The target is a VOC (vicinal oxygen chelate) family protein from an Acidimicrobiia bacterium, and the sequence used may be a single domain of it. The site is a largely nonpolar stretch of β-strands bordered by loops that carry aromatic, proline and acidic residues. All structures and binding changes described here are a computational model's predictions, not measurements.

Target sequence: MPRPMHFEIPVDDANRAAAFYQQAFGWEIQQWEGAPYWLVTSGPDEEPGINGALGPRGENFMAPMFVIAVDDIEAAMKTAERAGAKIVVDKSPIPGVGWSAYFTDTEGNQMGLFQDDTSVTMD

Starting binder sequence: QIIEKFRRIFEQFLENFDKSEFPSFFLFLFIKLMKKFERLIDKEDLSEEEREKLKNLMAEYREAMRERLRRKLRKSRRKRKKKRKKQ

Modelled complex:
């Protein structure tokens, strides 16, 4: 059953945003090895919820988004299109990890799709 | 042989990252891939020389990813500054 598995929050000031989420909700937020990317643990694994990240705001990343885990990304893309979505990034390989795609829903929100597949290669 | 397999996967990953319009989730997946390879290095029956070479290879690609992320951020900042100056 397709479910959100990851969220991304765009930020203009990562320290300010991290302080907010830590203070407001107790999220654990850690910068990944000095890069402009912050890993978010929203709670313990045994509790309901999902984890995510904070990243720099950009032209294609202006609003929060979810990534929806699917078993068959091509089937999920077709189902989303029939329901009114517009594919903005077609099925793309992520070597060693899986497949990704991005769409805009009927409300104009961008969302991701991800199929886990550790056998993926470019060739 | 295992060193070349890791190298190929990392190179393919970085090529896709360079093309990506959504780098944040791609970076999250890179981190997952790095953790997977760290576990494989610990489990494989490798010589100490092979293990060190793989660890060095992973460090190389970690830095390459950091640099690519910095480049994307610099590019995004320049575009936003141009829009503000035109207003």
């Amino acid at each position: 059953m397709p479910r959100p598995m990851h969220f991304e929050i765009p930020v203009d000031d990562a320290n300010r945003a991290a302080a907010f989420y830590q203070q407001a909700f107790g999220w654990e937020i850690q910068q990944w090895e000095g890069a402009p990317y912050w890993l978010v643990t929203s709670g313990p694994d045994e509790e309901p919820g999902i984890n995510g990240a904070l990243g720099p705001r950009g032209e294609n990343f202006m609003a929060p988004m979810f990534v929806i885990a699917v078993d068959d990304i091509e089937a999920a893309m077709k189902t989303a299109e029939r329901a009114g979505a517009k594919i903005v990034v077609d099925k793309s390989p992520i070597p060693g990890v899986g497949w990704s795609a991005y769409f805009t829903d009927t409300e104009g929100n961008q969302m991701g799709l991800f199929q886990d597949d550790t056998s993926v290669t470019m060739d | 042989q295992i060193i070349e397999k890791f190298r190929r996967i990392f190179e393919q990953f970085l090529e896709n990252f360079d093309k990506s319009e959504f780098p944040s989730f791609f970076l999250f997946l890179f981190i997952k891939l790095m953790k997977k390879f760290e576990r494989l290095i610990d489990k494989e029956d490798l010589s100490e020389e092979e293990r060190e070479k793989l660890k060095n290879l992973m460090a190389e690609y970690r830095e390459a990813m950091r640099e690519r992320l910095r480049r994307k951020l610099r590019k995004s900042r320049r575009k936003r500054k141009k829009k503000r100056k035109k207003q």

The binder is an 87-residue minibinder with three helices. Helix 1 runs beside target P93, I94 and P95, helix 2 lies across the strands, and helix 3 follows the target loop from W32 to Y37. Each round alters the current lead, which is initially the starting design.

## Round 1: R66K

Binder R66, in helix 3, rests against target W32 and E33 and hydrogen bonds to the E33 backbone. The calculation favors R66K, which becomes the current lead. Lysine keeps the positive charge and the same contacts, while elsewhere binder K32 reaches target V97 and binder S24 loses its side-on contact with target Y37. These small differences do not clearly explain the gain.

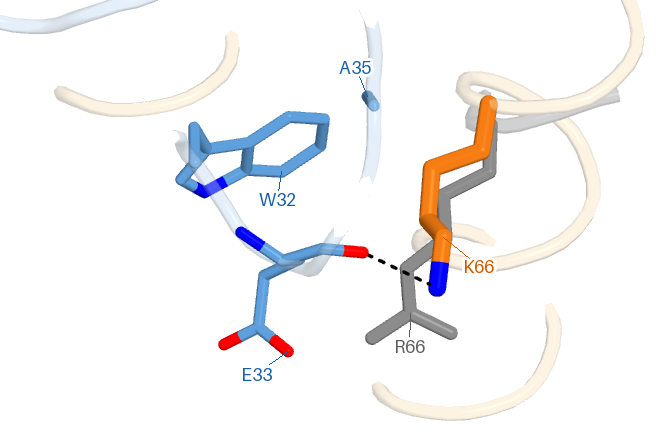
R66K near target W32, E33 and A35, with the old side chain in gray, the new one in orange and target residues in blue. Dashes in these pictures mark polar contacts in a single prediction; only those that persist from model to model count as bonds in the text.

## Round 2: F22P

In the loop before helix 2, binder F22 lies against target V88, V89, Y102 and Q110. With F22P, predicted binding is weaker. Proline still meets Y102 and Q110 but trades the valines for target F61 and M65, and binder L33 loses target G96 and V97. The small, rigid ring probably cannot cover this patch as an aromatic one does.

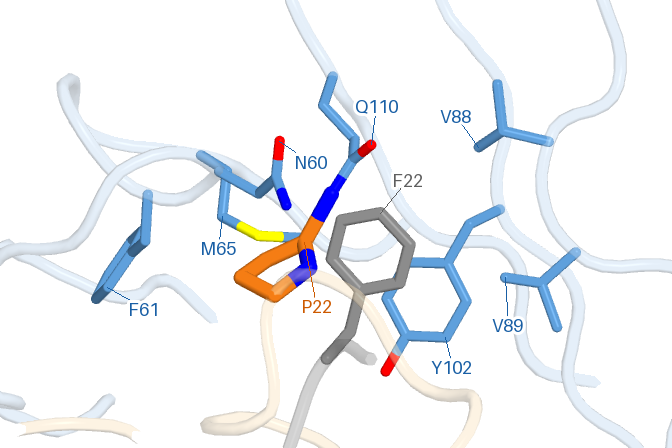
F22P with target N60, F61, M65, V88, V89, Y102 and Q110.

## Round 3: F25V, I31L and R62N

In helix 2, binder F25 contacts target H6, V67 and F114, and binder I31 contacts target W32, Y37 and L39. Binder R62, in helix 3, leans on W32 and forms a salt bridge with target E33. The combination is inferior by the score. L31 keeps the same partners, but V25 exchanges H6 and F114 for target M65 and Y102. N62 loses the salt bridge, and binder E63 now lies close to the like-charged E33. Lost aromatic contact and poorer charge pairing could each contribute.

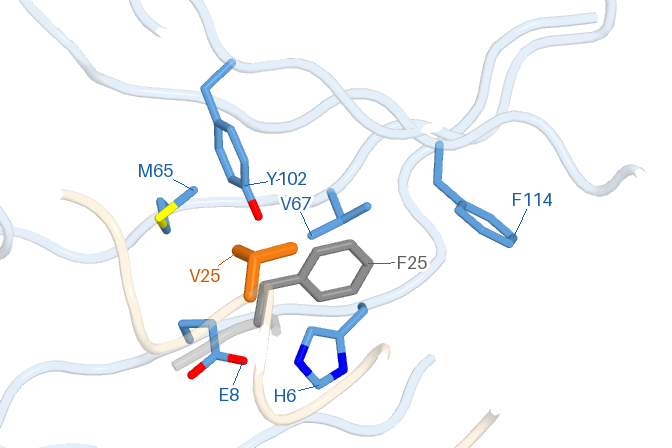
F25V with target H6, E8, M65, V67, Y102 and F114.

## Round 4: L29D

Binder L29, in helix 2, sits among the nonpolar target residues I94, V97 and F114. L29D leaves predicted binding essentially unchanged, and the current lead stays. The binder shifts on the target, and aspartate keeps I94 while hydrogen bonding to target S100 and Y102. These bonds may offset the cost of placing a charge on a hydrophobic surface, although the movement makes the position hard to judge alone.

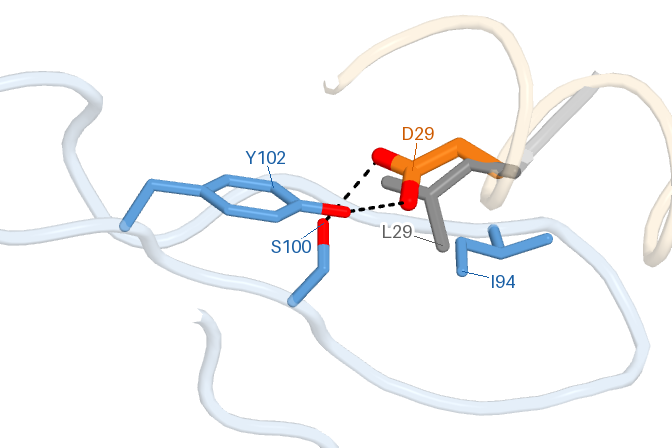
L29D with target I94, S100 and Y102, the old binder overlaid on the new pose.

## Round 5: F30W, I31Y and M65L

Binder F30 and I31 in helix 2 both contact target W32, with I31 also reaching target Y37 and L39. Binder M65, in helix 3, only grazes W32. The calculation strongly disfavors this set. The model finds no reliable placement for the binder, so no new contacts can be described. Two larger aromatics side by side may crowd W32, but no single change can be blamed.

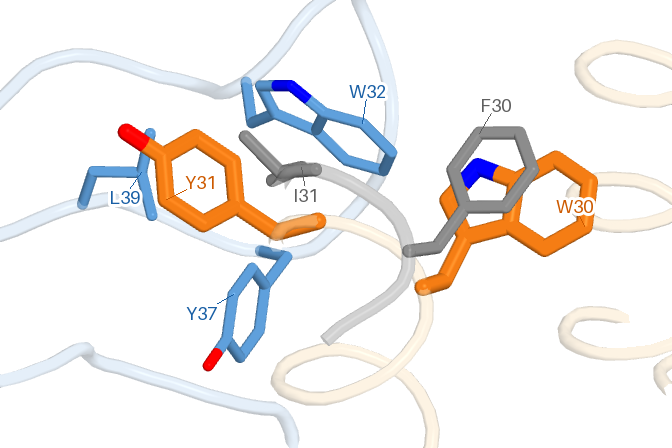
I31Y and F30W with target W32, Y37 and L39.

## Round 6: F22Y

F22Y adds a hydroxyl to the binder loop ring that contacts target V88, V89, Y102 and Q110. By the score the variant is level with the current lead, and it is not kept. Tyrosine retains V89, Y102 and Q110, exchanges V88 for target N60, and hydrogen bonds to Q110. Taken with F22P, this suggests that the aromatic ring matters here and the hydroxyl adds little.

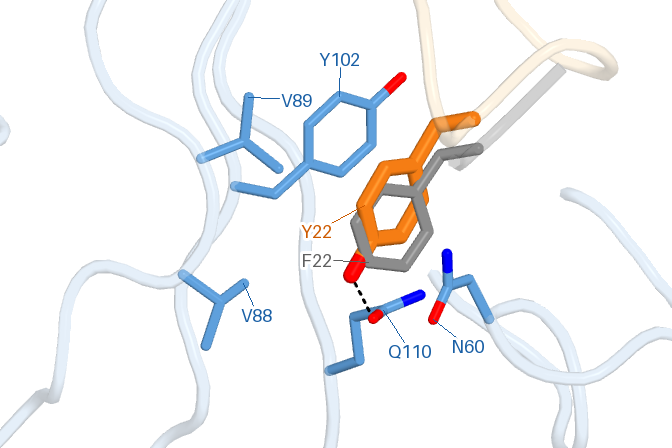
F22Y with target N60, V88, V89, Y102 and Q110.

## Round 7: K66E

Binder K66 lies along target W32 and E33 and hydrogen bonds to the E33 backbone. Predicted binding weakens with K66E. Glutamate still touches both residues, but it loses the hydrogen bond and puts a negative charge beside E33. Binder F28 and I31 also lose target Y37. This spot probably suits a positively charged hydrogen bond donor, as both arginine and lysine are.

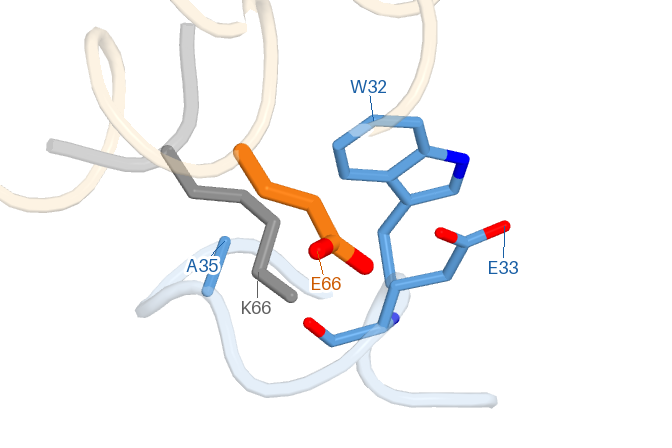
K66E with target W32, E33 and A35.

## Round 8: F28I

The ring of binder F28, in helix 2, spans target H6 and Y37. F28I is disfavored by the calculation. Isoleucine reaches H6 but not Y37, and binder I31 also loses Y37, although binder P23 and S24 now touch it. A shorter, branched side chain appears unable to bridge the two target rings.

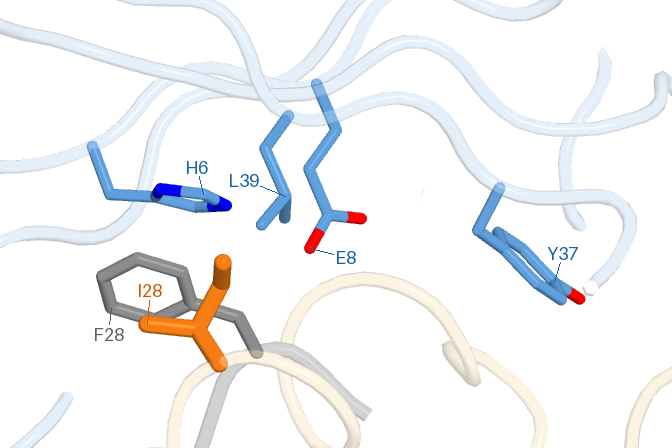
F28I with target H6, E8, Y37 and L39.

## Round 9: F28V

F28V places valine at the same binder position, between target H6 and Y37. The result is inferior by the score. Valine touches only H6, binder S24 loses its backbone hydrogen bond to Y37, and binder F22 slips off target V88 and V89. Insufficient reach is again the likely cause, with effects spreading to neighboring contacts.

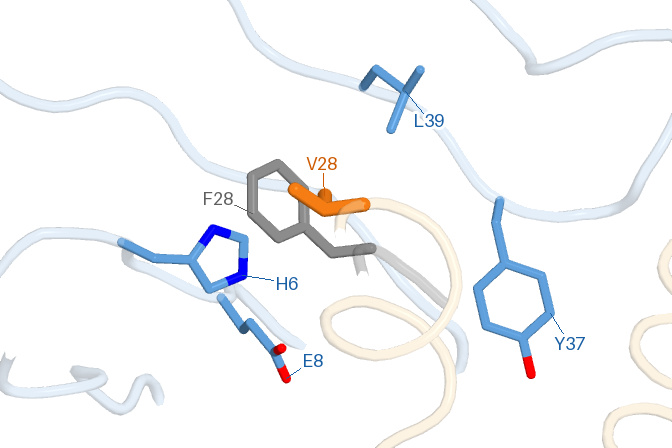
F28V with target H6, E8, Y37 and L39.

## Round 10: S24V, F28Y and R62A

Binder S24, early in helix 2, hydrogen bonds to target E8 and, through its backbone, to target Y37. Binder F28 contacts target H6 and Y37, while binder R62 rests on target W32 and pairs with E33. Together the changes give weaker predicted binding. V24 touches E8, Y37 and target F61 but cannot hydrogen bond through its side chain. Y28 keeps H6 and makes a backbone hydrogen bond with Y37 in place of the ring contact. A62 scarcely reaches the target, and binder K66 takes over the salt bridge as binder E63 nears E33. Any of these losses might be responsible.

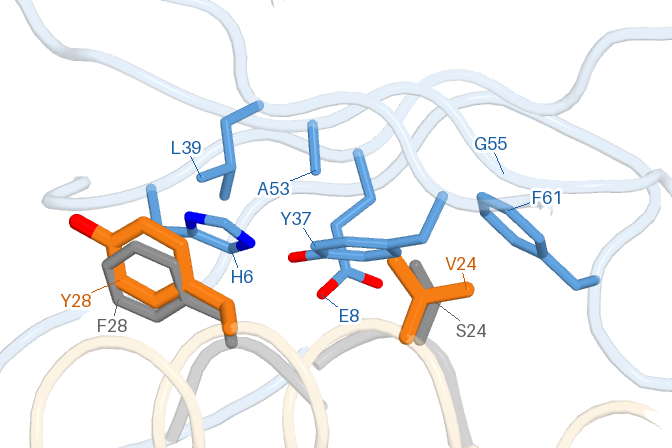
S24V and F28Y with target H6, E8, Y37, L39, A53, G55 and F61.

## Round 11: I31L, L33V and M65F

In helix 2, binder I31 touches target W32, Y37 and L39, and binder L33 touches target G96 and V97. Binder M65, in helix 3, just brushes W32. The calculation has no real preference between this variant and the current lead, which is retained. L31 loses Y37, as does binder F28, and V33 loses G96, while binder F65 settles against W32. Gains and losses may cancel, with every substituted position still hydrophobic.

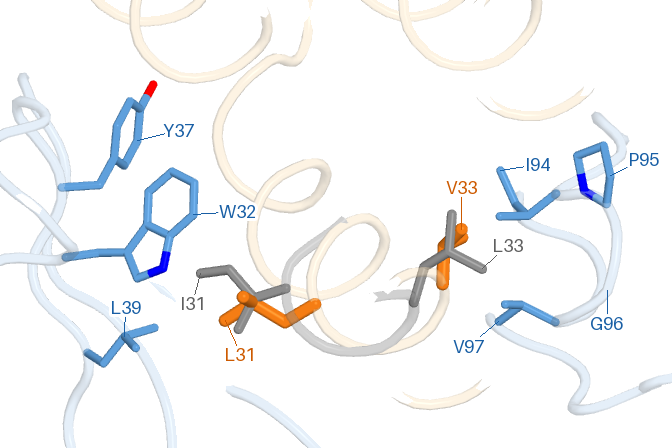
I31L and L33V with target W32, Y37, L39, I94, P95, G96 and V97.

## Round 12: E21D

Binder E21, in the loop before helix 2, hydrogen bonds to target N60. Predicted binding is about the same with E21D, which is not adopted. The shorter aspartate touches N60 without the hydrogen bond, suggesting that this bond contributes little.

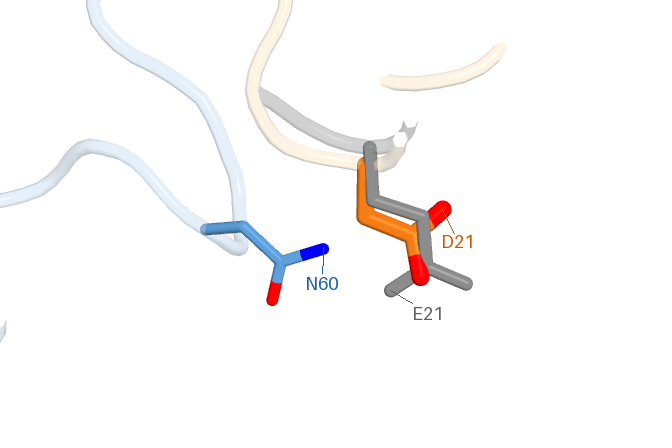
E21D with target N60.

## Round 13: K5R

Binder K5, in helix 1, has no persistent contact with the target. K5R is neither superior nor inferior by the score, so the current lead stands. Arginine makes only marginal contact with target D123, the last residue of the chain, probably too little to benefit from the opposite charges.

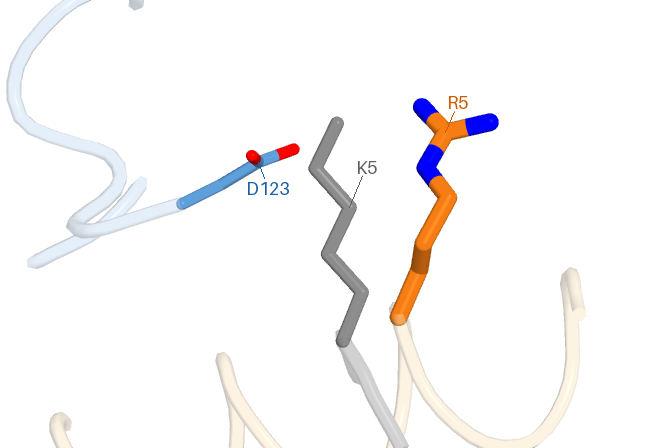
K5R with target D123.

## Round 14: F28K

F28K substitutes a flexible, charged side chain for the binder ring that contacts target H6 and Y37. The calculation disfavors it. Lysine keeps H6 but misses Y37, and a new salt bridge between binder K32 and target D116 does not make up the difference. Since isoleucine, valine and lysine all fall short, the broad, flat shape of phenylalanine seems to matter beyond length or hydrophobicity alone.

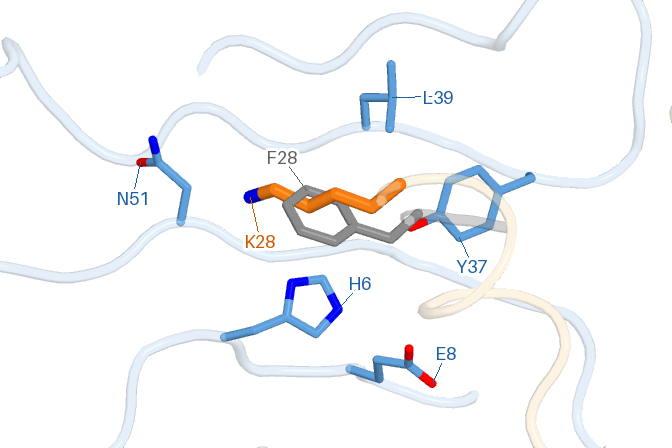
F28K with target H6, E8, Y37, L39 and N51.

## Round 15: N16V

Binder N16, in helix 1, hydrogen bonds to the backbone of target P93. With N16V, predicted binding is much stronger, and the variant becomes the current lead. Valine gives up that bond and nestles against target P95 and M122. Binder Q12 gains hydrogen bonds to target D123 and the M122 backbone, and binder K32 reaches target F114. A small hydrophobic group probably suits the proline and methionine surface better than an amide, and may help hold the target's tail beside helix 1.

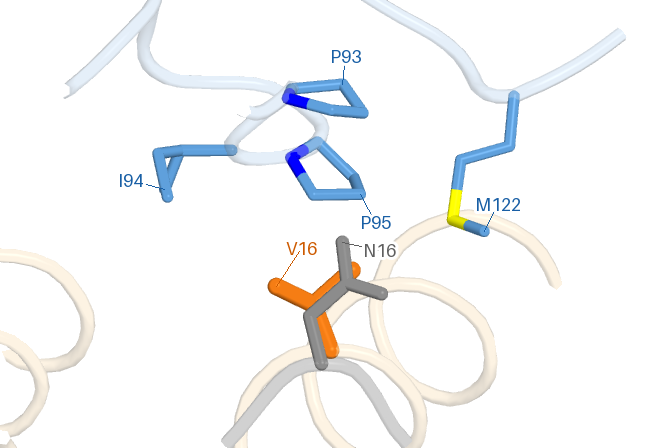
N16V with target P93, I94, P95 and M122.

## Round 16: R7K, K36R and L69Y

Binder R7, in helix 1, makes no lasting target contact. Binder K36, in helix 2, touches target T118 and hydrogen bonds to the backbones of target G96 and T118, while binder L69, in helix 3, lies against target P36. The variant is superior by the score, and all three changes are kept. K7 stays clear of the target, and binder R36 repeats the lysine's contacts. Y69 adds contact with target Y37 and a hydrogen bond to the P36 backbone. Further along helix 3, binder R70 and S76 bond to the backbones of target G34 and E59, respectively, and binder K79 touches E59. A closer fit of helix 3 is a plausible explanation, but no change is tested alone.

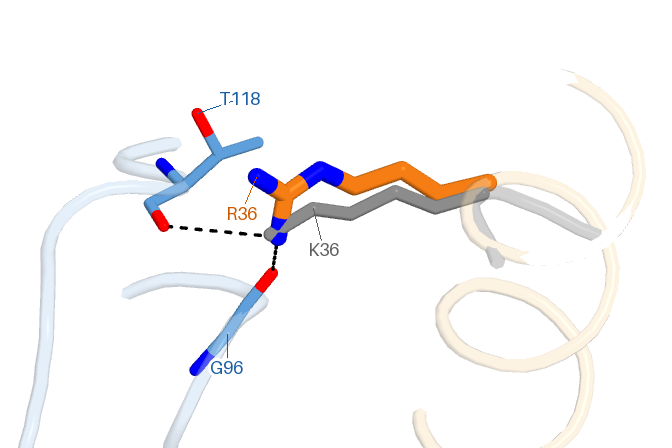
K36R with target G96 and T118.

## The final design

The best design overall carries R7K, N16V, K36R, R66K and L69Y. Its predicted binding is much stronger than that of the starting design, and the model is confident in its interface.

Final binder sequence: QIIEKFKRIFEQFLEVFDKSEFPSFFLFLFIKLMKRFERLIDKEDLSEEEREKLKNLMAEYREAMKERYRRKLRKSRRKRKKKRKKQ

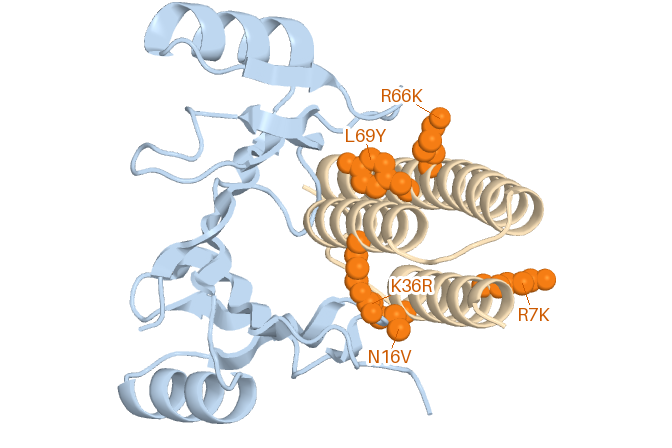
The final complex, with the target in pale blue, the binder in pale orange and side chains that differ from the start as orange spheres.

## What the predictions favor at this site

The predictions favor a hydrophobic, aromatic-rich helix 2 laid across the target's strands. Phenylalanine is preferred at binder position 28, between target H6 and Y37, and either phenylalanine or tyrosine serves at binder position 22, against target V89 and Y102. Binder F25 covers target H6, V67 and F114, and binder L27, F30 and I31 surround target W32, although their individual contributions are not isolated.

At the edges, the clearest preference is for a small nonpolar side chain, valine, at binder position 16 against target P95 and M122. Target E33 is best met by positive charge, with lysine at binder position 66 and, less certainly, arginine at 62. Tyrosine at binder position 69 belongs to a favored combination. Binder positions 5 and 21 tolerate conservative changes, and position 29 accepts aspartate with a shift in pose.

The predictions argue against proline at binder position 22, isoleucine, valine or lysine at 28, and glutamate at 66. Enlarging binder positions 30 and 31 together also warrants caution, since the variant that does so, alongside M65L, has no reliable predicted placement on the target.